# Nanobody swaps against a DUF736 domain-containing protein

Target, a DUF736 domain-containing protein from Sphingomonadaceae: MNQITIGTFRRDNGSWKGRIQTLGLDAPLYLAEVDPRENEGKCPDMRVYLGDSADGLPIGEARHRPGGPGGFHIAVRIDGPLFPRPIDAMLLTAGHGDVHYLVWNRTPEPASGG

Starting nanobody, numbered sequentially along its chain: EVQLVESGGGLVQAGGSLRLSCAASGFTSGFSITGWYRQAPGKQRVVVASIFSNGITDYPDSVKGRFTISRDNAKNTVYLQMNSLKPEDTAVYYCAKQFITFEGSTDHWGQGTQVTVSS

Here is the predicted structure of the unmutated complex.
């Protein structure tokens, strides 16, 4: 099984609130949209904070990507000084529900990684 | 490559039922979402049911309680059971399989099957 739901999120007034649940991180997370003027059109278009608001520790970035039942999904990268490697995941809706699922796929190892 | 073939469409009286089938071939690994979409003439194609490769399902309010998506992994087939059909359900129904990655997506579409609900 190479695909695991590692969290659930709900929309919260233009932002996202949820929880990640992995062996290495089990915590509430908050995704806040970045003002396009402050970001000058660069990625990311959202920041990921530990906790329930943008007052928490920034631990990642996210951006909208095309594809999925609603026409887009959100690529989420969680990384920070305490992380040995970033977590790359996809925040997806199945269509029309308020709940979005954070889905992780294992990245294949390079063929020469013997 | 992934190929999708829909079947089960047709003409049905309001209040009736139909079951659509979407048979897939050309397997790939990775996270995917299989969905049923419909498109009435002159309108945009919209999702009416989705199933994740891990089993999560969702529906818009307009069909919730009437439509059920299911999967038979042994046959690599996804079904849409449509009950209590209404004339406004009349559309071409498409099966789609969308492979979603951190970097983007790859979409595969069937040819479509007509569903007509008479009053």
């Amino acid at each position: 099984m190479n695909q695991i739901t590692i969290g659930t999120f709900r929309r919260d007034n233009g932002s996202w609130k949820g929880r990640i649940q992995t062996l290495g991180l089990d915590a509430p997370l908050y995704l806040a949209e970045v003002d396009p003027r402050e970001n000058e059109g660069k990625c990311p278009d959202m920041r990921v904070y530990l906790g329930d608001s943008a007052d928490g520790l920034p631990i990642g970035e996210a951006r909208h990507r095309p594809g999925g039942p609603g026409g887009f999904h959100i690529a989420v990268r969680i990384d920070g000084p305490l992380f040995p490697r970033p977590i790359d995941a996809m925040l997806l809706t199945a269509g029309h529900g308020d709940v979005h699922y954070l889905v992780w796929n294992r990245t294949p190892e390079p063929a020469s990684g013997g | 490559e992934v190929q999708l073939v829909e079947s089960g469409g047709g003409l049905v009286q309001a209040g009736g039922s139909l079951r659509l089938s979407c048979a897939a071939s050309g397997f790939t690994s990775g996270f995917s979402i299989t969905g049923w979409y419909r498109q009435a003439p002159g309108k945009q194609r919209v999702v009416v049911a989705s199933i994740f490769s891990n089993g999560i399902t969702d529906y818009p309010d307009s069909v919730k309680g009437r439509f059920t998506i299911s999967r038979d992994n042994a046959k690599n087939t996804v079904y849409l059971q449509m009950n209590s059909l209404k004339p406004e359900d009349t559309a071409v129904y498409y099966c789609a399989k969308q492979f979603i990655t951190f970097e983007g997506s790859t979409d595969h579409w069937g040819q479509g099957t007509q569903v007509t609900v008479s009053s």

All structures and binding effects here are computed estimates, untested by experiment.

## Step 1: Phe52 to Thr

What happens when the starting nanobody, the first template for swaps, takes Phe52 to Thr in CDR2?

Prediction: The swap is predicted to destabilize the complex greatly. Phe52 lies against target Leu92, Thr93, Ala94 and Tyr101, whereas the variant has no reliable placement. Small, polar threonine probably covers this largely nonpolar patch poorly.

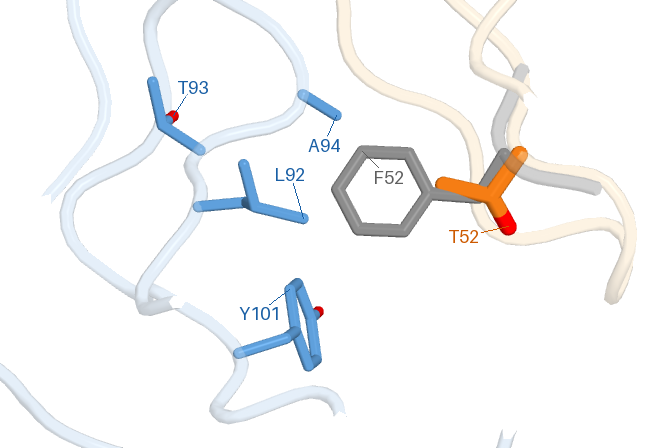
Phe52 to Thr overlaid on the template's pose, with the old side chain gray, the new one orange, and target Leu92, Thr93, Ala94 and Tyr101 blue. In every panel, a dashed line is a polar contact in that particular model; some don't hold up in repeat predictions, and the text doesn't count them.

## Step 2: Ile33 to Leu, Ile100 to Gly, Phe102 to Tyr, Gly104 to Arg

How do these CDR1 and CDR3 swaps fare together?

Prediction: Strong destabilization is expected, and the binding arrangement becomes uncertain. In the template, Ile33 meets target Pro69, Ile100 covers target His73, Met90 and Leu92, and Phe102 rests around target Ala75. Glycine at 100 removes a hydrophobic side chain and may loosen CDR3, but its share of the loss is unknown.

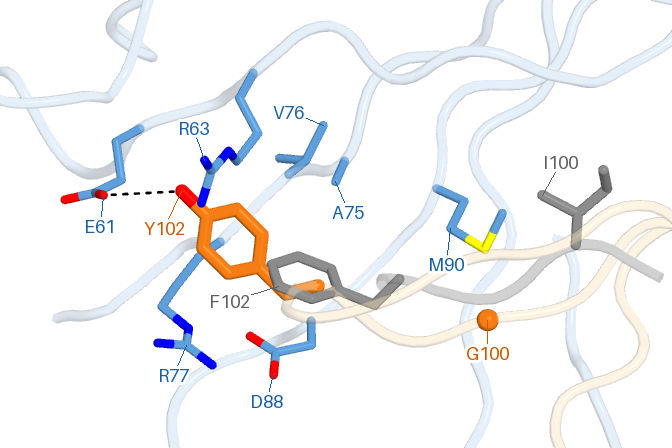
Phe102 to Tyr and Ile100 to Gly, with target Ala75, Arg77, Asp88 and Met90.

## Step 3: Asn54 to Ile

What does Asn54 to Ile do in CDR2?

Prediction: It sharply destabilizes the modeled complex. Asn54 hydrogen-bonds to target Thr5, which an isoleucine side chain cannot do. Losing that bond may explain why no convincing pose emerges.

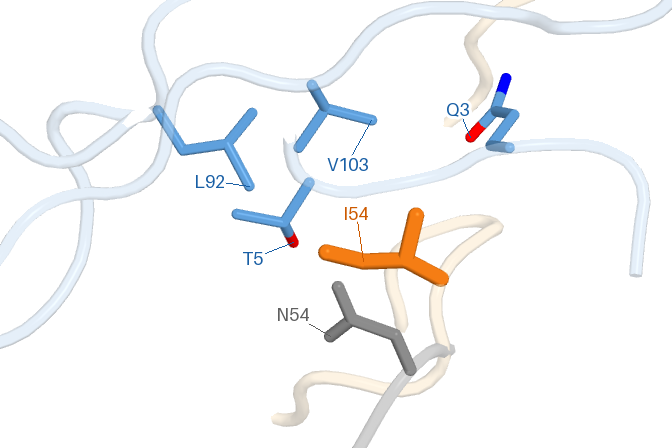
Asn54 to Ile, with target Gln3, Thr5, Leu92 and Val103.

## Step 4: Phe102 to Leu

How does the complex respond to Phe102 to Leu in CDR3?

Prediction: Leucine is predicted to stabilize it, and this variant becomes the template. The backbone bond to target Arg65 persists, as does packing against Ala75 and Asp88, while the side chain trades target Val76 and Arg77 for Ala89 and Met90. Leucine may fit these strands more comfortably than a flat ring. Elsewhere, binder Asp58 gains a hydrogen bond to target Tyr101.

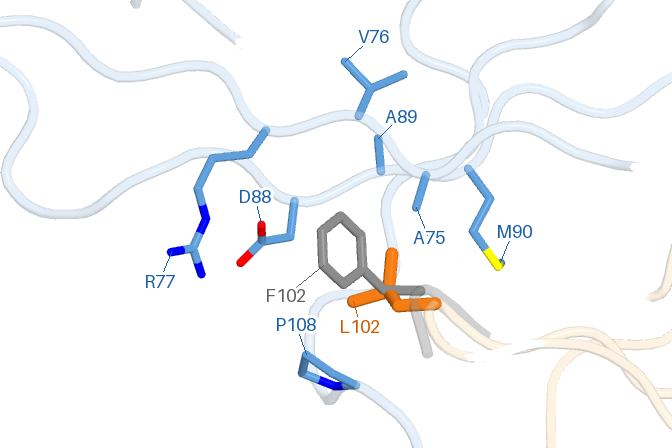
Phe102 to Leu, with target Ala75, Arg77, Asp88, Ala89 and Met90.

## Step 5: Ser29 to Phe, Ile56 to Leu, Gln98 to Val, Ser105 to Arg

What follows from these swaps across all three CDRs?

Prediction: They are expected to destabilize the complex severely, leaving its geometry unresolved. Binder Gln98 and Ser105 both hydrogen-bond to the target backbone at Gly68, and Ser105 also at Pro66. Valine lacks a polar side chain and arginine may be too long here, although the other swaps could also contribute.

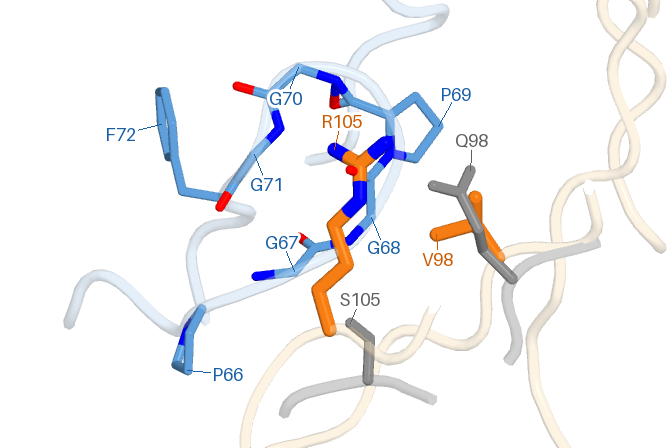
Ser105 to Arg and Gln98 to Val overlaid on the template's pose, with target Pro66, Gly67, Gly68 and Pro69.

## Step 6: Ile56 to Tyr, Thr101 to Leu, Leu102 to Ile, Ser105 to Lys

How does this CDR2 and CDR3 combination compare with the template?

Prediction: A large destabilization is computed, with no dependable pose. Tyrosine could crowd the spot Ile56 occupies beside target Thr5 and Tyr101, and lysine may forfeit serine's short-range bonds to the target backbone. The swaps at 101 and 102 also reshape a stretch bonded to target His73 and Arg65, so no single cause stands out.

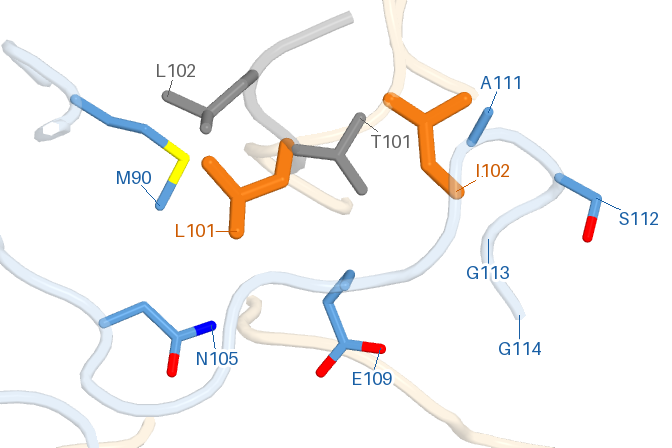
Thr101 to Leu and Leu102 to Ile overlaid on the template's pose, with target Met90, Asn105 and Glu109.

## Step 7: Ser32 to Ala

What is the effect of Ser32 to Ala in CDR1?

Prediction: The swap is predicted to destabilize the complex. Neither residue touches the target consistently, so direct contacts do not explain this. The effect may be indirect, since binder Phe31 loses target Met90, binder Asn54 loses target Gln3, and binder Asp58 drops its bond to target Tyr101.

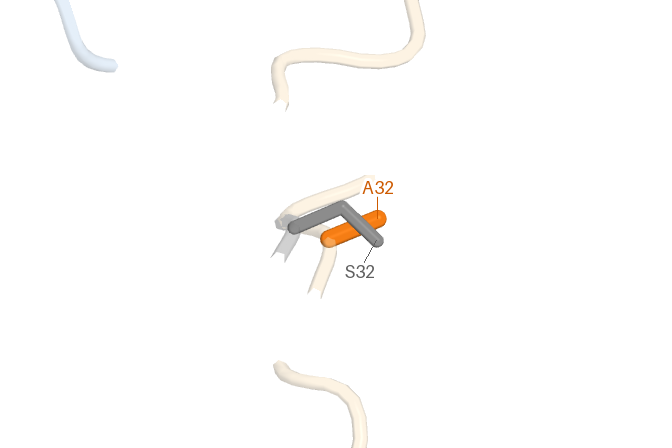
Ser32 to Ala, with no target residue near enough to draw.

## Step 8: Phe31 to Tyr

Does Phe31 to Tyr in CDR1 make a difference?

Prediction: Modeled stability stays about level, and the template keeps phenylalanine. Both rings contact target Gln3, Met90, Leu92 and Val103, with no new bond from the hydroxyl. Some CDR2 contacts with target Gln3 and Leu92 disappear without evident cost.

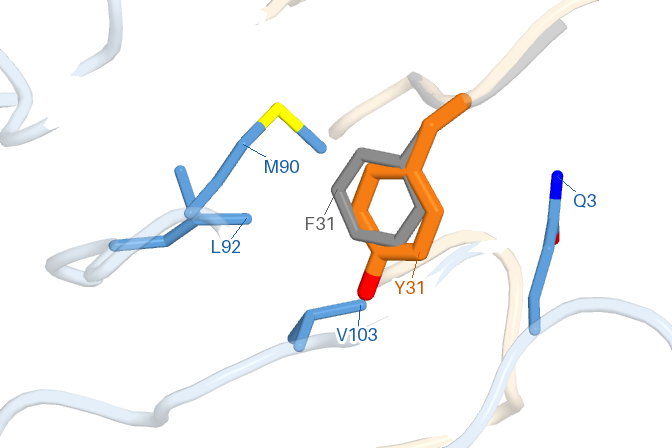
Phe31 to Tyr, with target Gln3, Met90, Leu92 and Val103.

## Step 9: Asp58 to Arg, Gln98 to Tyr, Leu102 to Glu, Gly104 to Met

What comes of these changes in charge and size?

Prediction: Together they greatly destabilize the computed complex, and the nanobody cannot be placed with confidence. Arginine reverses the charge of binder Asp58, which bonds to target His96 and Tyr101. Glutamate at 102 would bring a negative charge near target Asp88. Either could hurt, as could the added bulk at 98 and 104.

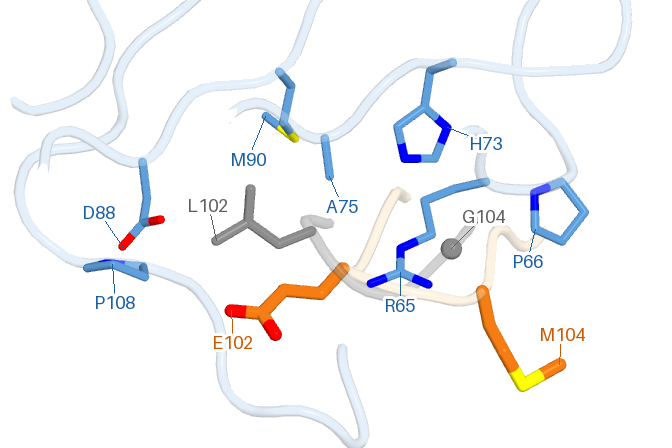
Leu102 to Glu and Gly104 to Met overlaid on the template's pose, with target Arg65, His73, Asp88 and Met90.

## Step 10: Ser53 to Glu

How does Ser53 to Glu in CDR2 turn out?

Prediction: Glutamate is expected to destabilize the complex. It preserves the hydrogen bond to target Gln3 and adds packing there, but binder Ile33, Asn54 and Ile56 lose touch with target Leu92, Gln3 and Thr5, respectively. The longer side chain may gain its contact at its neighbors' expense.

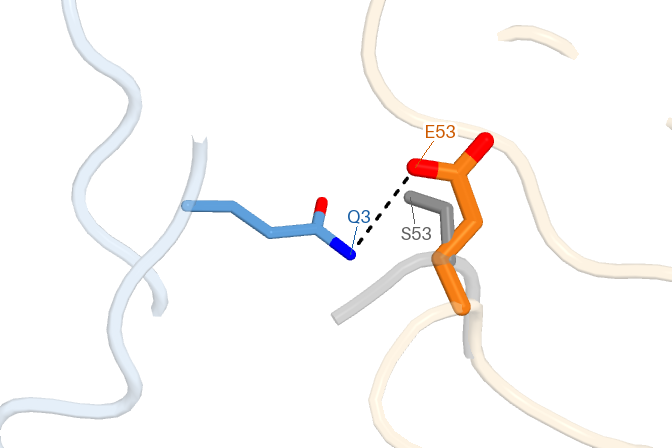
Ser53 to Glu, with target Gln3.

## Step 11: Ser105 to Thr

What does Ser105 to Thr do in CDR3?

Prediction: It is predicted to destabilize the complex markedly. Threonine still meets target Gly67 and bonds to the Pro66 backbone, but loses the bond to Gly68. Binder Leu102 also leaves target Ala89. The extra methyl group may keep the hydroxyl from settling against the target backbone.

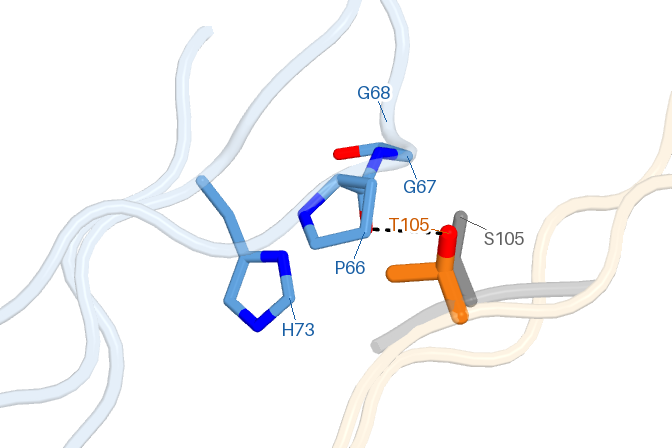
Ser105 to Thr, with target Pro66, Gly67, Gly68 and His73.

## Step 12: Leu102 to Val

What happens with Leu102 to Val in CDR3?

Prediction: Valine destabilizes the modeled complex. The backbone bond to target Arg65 and the Ala75 contact survive, but packing against target Asp88, Ala89 and Met90 is gone. One carbon shorter, valine probably cannot reach that strand.

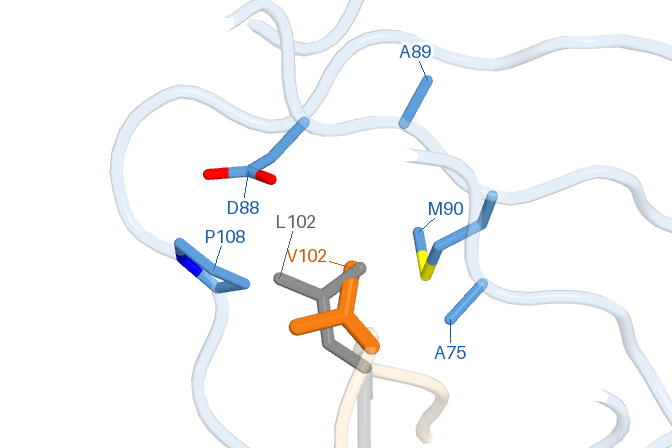
Leu102 to Val, with target Ala75, Asp88, Ala89 and Met90.

## Step 13: Thr28 to Tyr, Ser50 to Trp, Asn54 to Tyr, Leu102 to Ser

How do three aromatic residues and a serine fare?

Prediction: Severe destabilization is expected, with no trustworthy binding geometry. Binder Thr28 has no lasting target contact, but Ser50 bonds to the backbone of target Ala94 and Asn54 to target Thr5. Large rings could disrupt both bonds, while serine at 102 gives up hydrophobic surface. These effects cannot be separated.

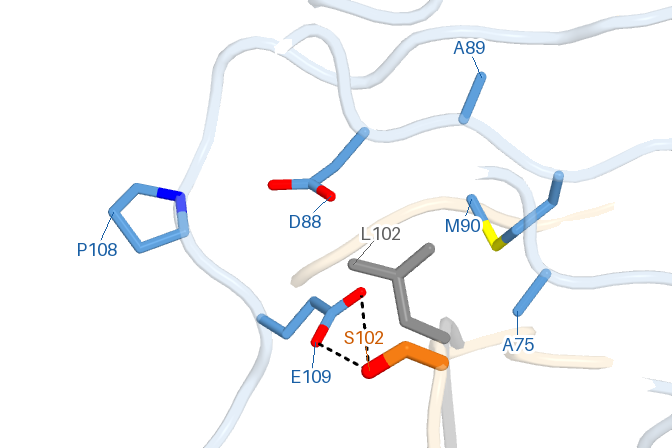
Leu102 to Ser, with target Ala75, Asp88, Ala89 and Met90.

## Step 14: Ile56 to Val

What is the effect of Ile56 to Val in CDR2?

Prediction: Computed stability is essentially unchanged, so isoleucine stays. Valine keeps target Tyr101 but loses Thr5, while binder Glu103 gains a salt bridge to target Arg65. The lost contact may be minor, or offset by that gain.

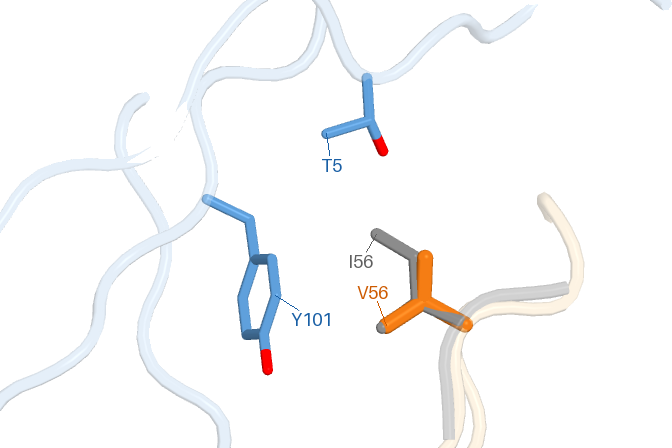
Ile56 to Val, with target Thr5 and Tyr101.

## Step 15: Ser29 to Tyr, Phe52 to Leu, Asn54 to Asp, Ile100 to Val

What results when these swaps enter the three CDRs together?

Prediction: They are predicted to stabilize the complex, and all four join the template. Where Ser29 only grazes target Glu109, Tyr29 lies along target Asn105 and Thr107 through Pro110, bonding to the backbones of Thr107 and Glu109. Binder Asp54 keeps the bond to target Thr5, adds one to its backbone and contacts Ile4.

Binder Leu52 retains only target Tyr101, while Val100 keeps isoleucine's partners. Elsewhere, the backbones of binder Gly30 and Ser32 bond to target Gln3, and binder Leu102 leaves target Ala75 and Ala89. The new hydrogen bonds plausibly help, but no swap can be credited alone.

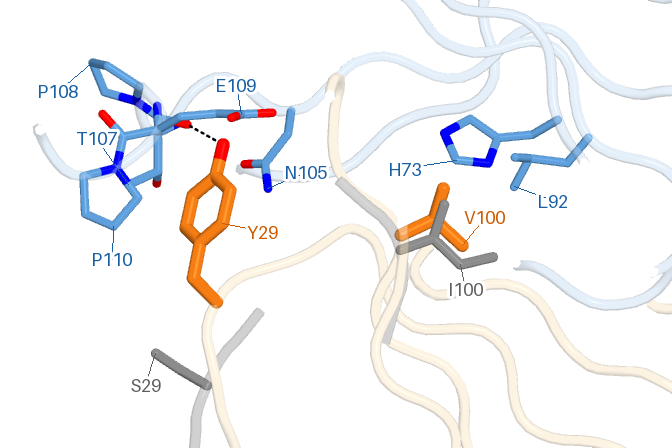
Ile100 to Val and Ser29 to Tyr, with target His73, Leu92, Thr107, Glu109 and Pro110.

## Step 16: Tyr59 to Gln

How does the complex respond to Tyr59 to Gln in CDR2?

Prediction: Little change in stability is expected, and tyrosine remains. Either residue only brushes target His96, suggesting that this side chain contributes little.

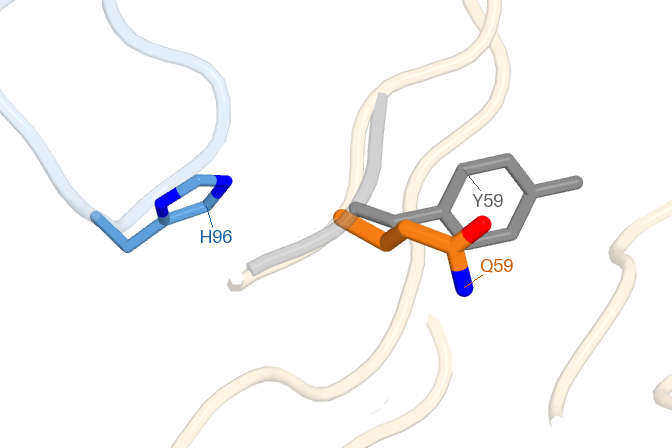
Tyr59 to Gln, with target His96.

## Step 17: Gln98 to Trp

Does Gln98 to Trp in CDR3 make a difference?

Prediction: Tryptophan stabilizes the modeled complex and enters the template. Both residues rest against target Gly68 and Pro69, so the partners alone do not explain the gain. Glutamine's earlier bond to Gly68 is already absent, and a broad ring may simply cover this surface better.

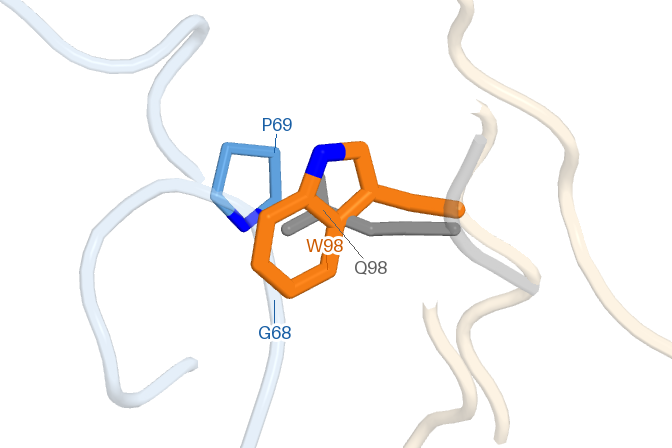
Gln98 to Trp, with target Gly68 and Pro69.

## Step 18: Tyr29 to Phe, Leu52 to Ile, Asp54 to Gly, Leu102 to Arg

How does this set of swaps compare with the template?

Prediction: It is predicted to destabilize the complex greatly and is not kept. Lacking the hydroxyl, Phe29 loses the backbone bonds and touches only target Pro110. Gly54 loses the bonds to target Thr5, while Ile52 adds target Ala94. Arg102 forms a salt bridge with target Asp88 but sits near the like-charged target Arg77. Lost bonds and repulsion may outweigh the gains, though no swap is isolated.

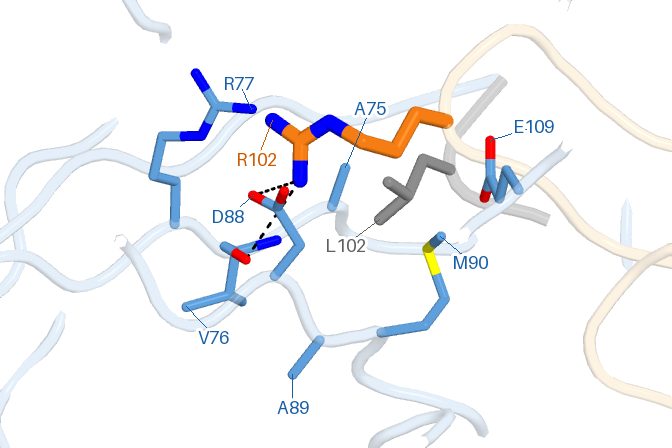
Leu102 to Arg, with target Ala75, Arg77, Asp88 and Glu109.

## The design after all the steps

Which design comes out best?

Prediction: The template from step 17 is expected to form a far more stable complex than the starting nanobody, with a confidently modeled interface. It carries Ser29 to Tyr, Phe52 to Leu, Asn54 to Asp, Gln98 to Trp, Ile100 to Val and Phe102 to Leu.

Final sequence: EVQLVESGGGLVQAGGSLRLSCAASGFTYGFSITGWYRQAPGKQRVVVASILSDGITDYPDSVKGRFTISRDNAKNTVYLQMNSLKPEDTAVYYCAKWFVTLEGSTDHWGQGTQVTVSS

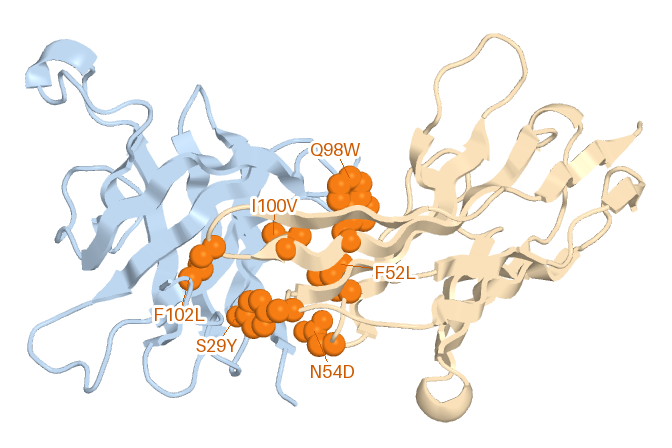
The final complex, with the target pale blue, the binder pale orange and the changed side chains as orange spheres.

## What does this target want from a binder?

The predictions favor hydrophobic cover over the target's strands: an aromatic ring at binder position 31 against target Val103, tryptophan at 98 over target Gly68 and Pro69, and valine or isoleucine at 100 against target His73, Met90 and Leu92. Nonpolar residues at 52 and 56 suit target Tyr101, and leucine outperforms phenylalanine and valine at 102.

They also favor closely fitted hydrogen bonds, from serines at binder positions 50, 53 and 105 and aspartate at 58. Tyrosine at 29 and aspartate at 54 bond to the target backbone, though their support comes from combined swaps.

The models argue against threonine at binder positions 52 and 105, isoleucine at 54, glutamate at 53 and alanine at 32. Charged residues at 102, 104 and 105 appear only in combinations predicted to destabilize the complex, so they warrant caution.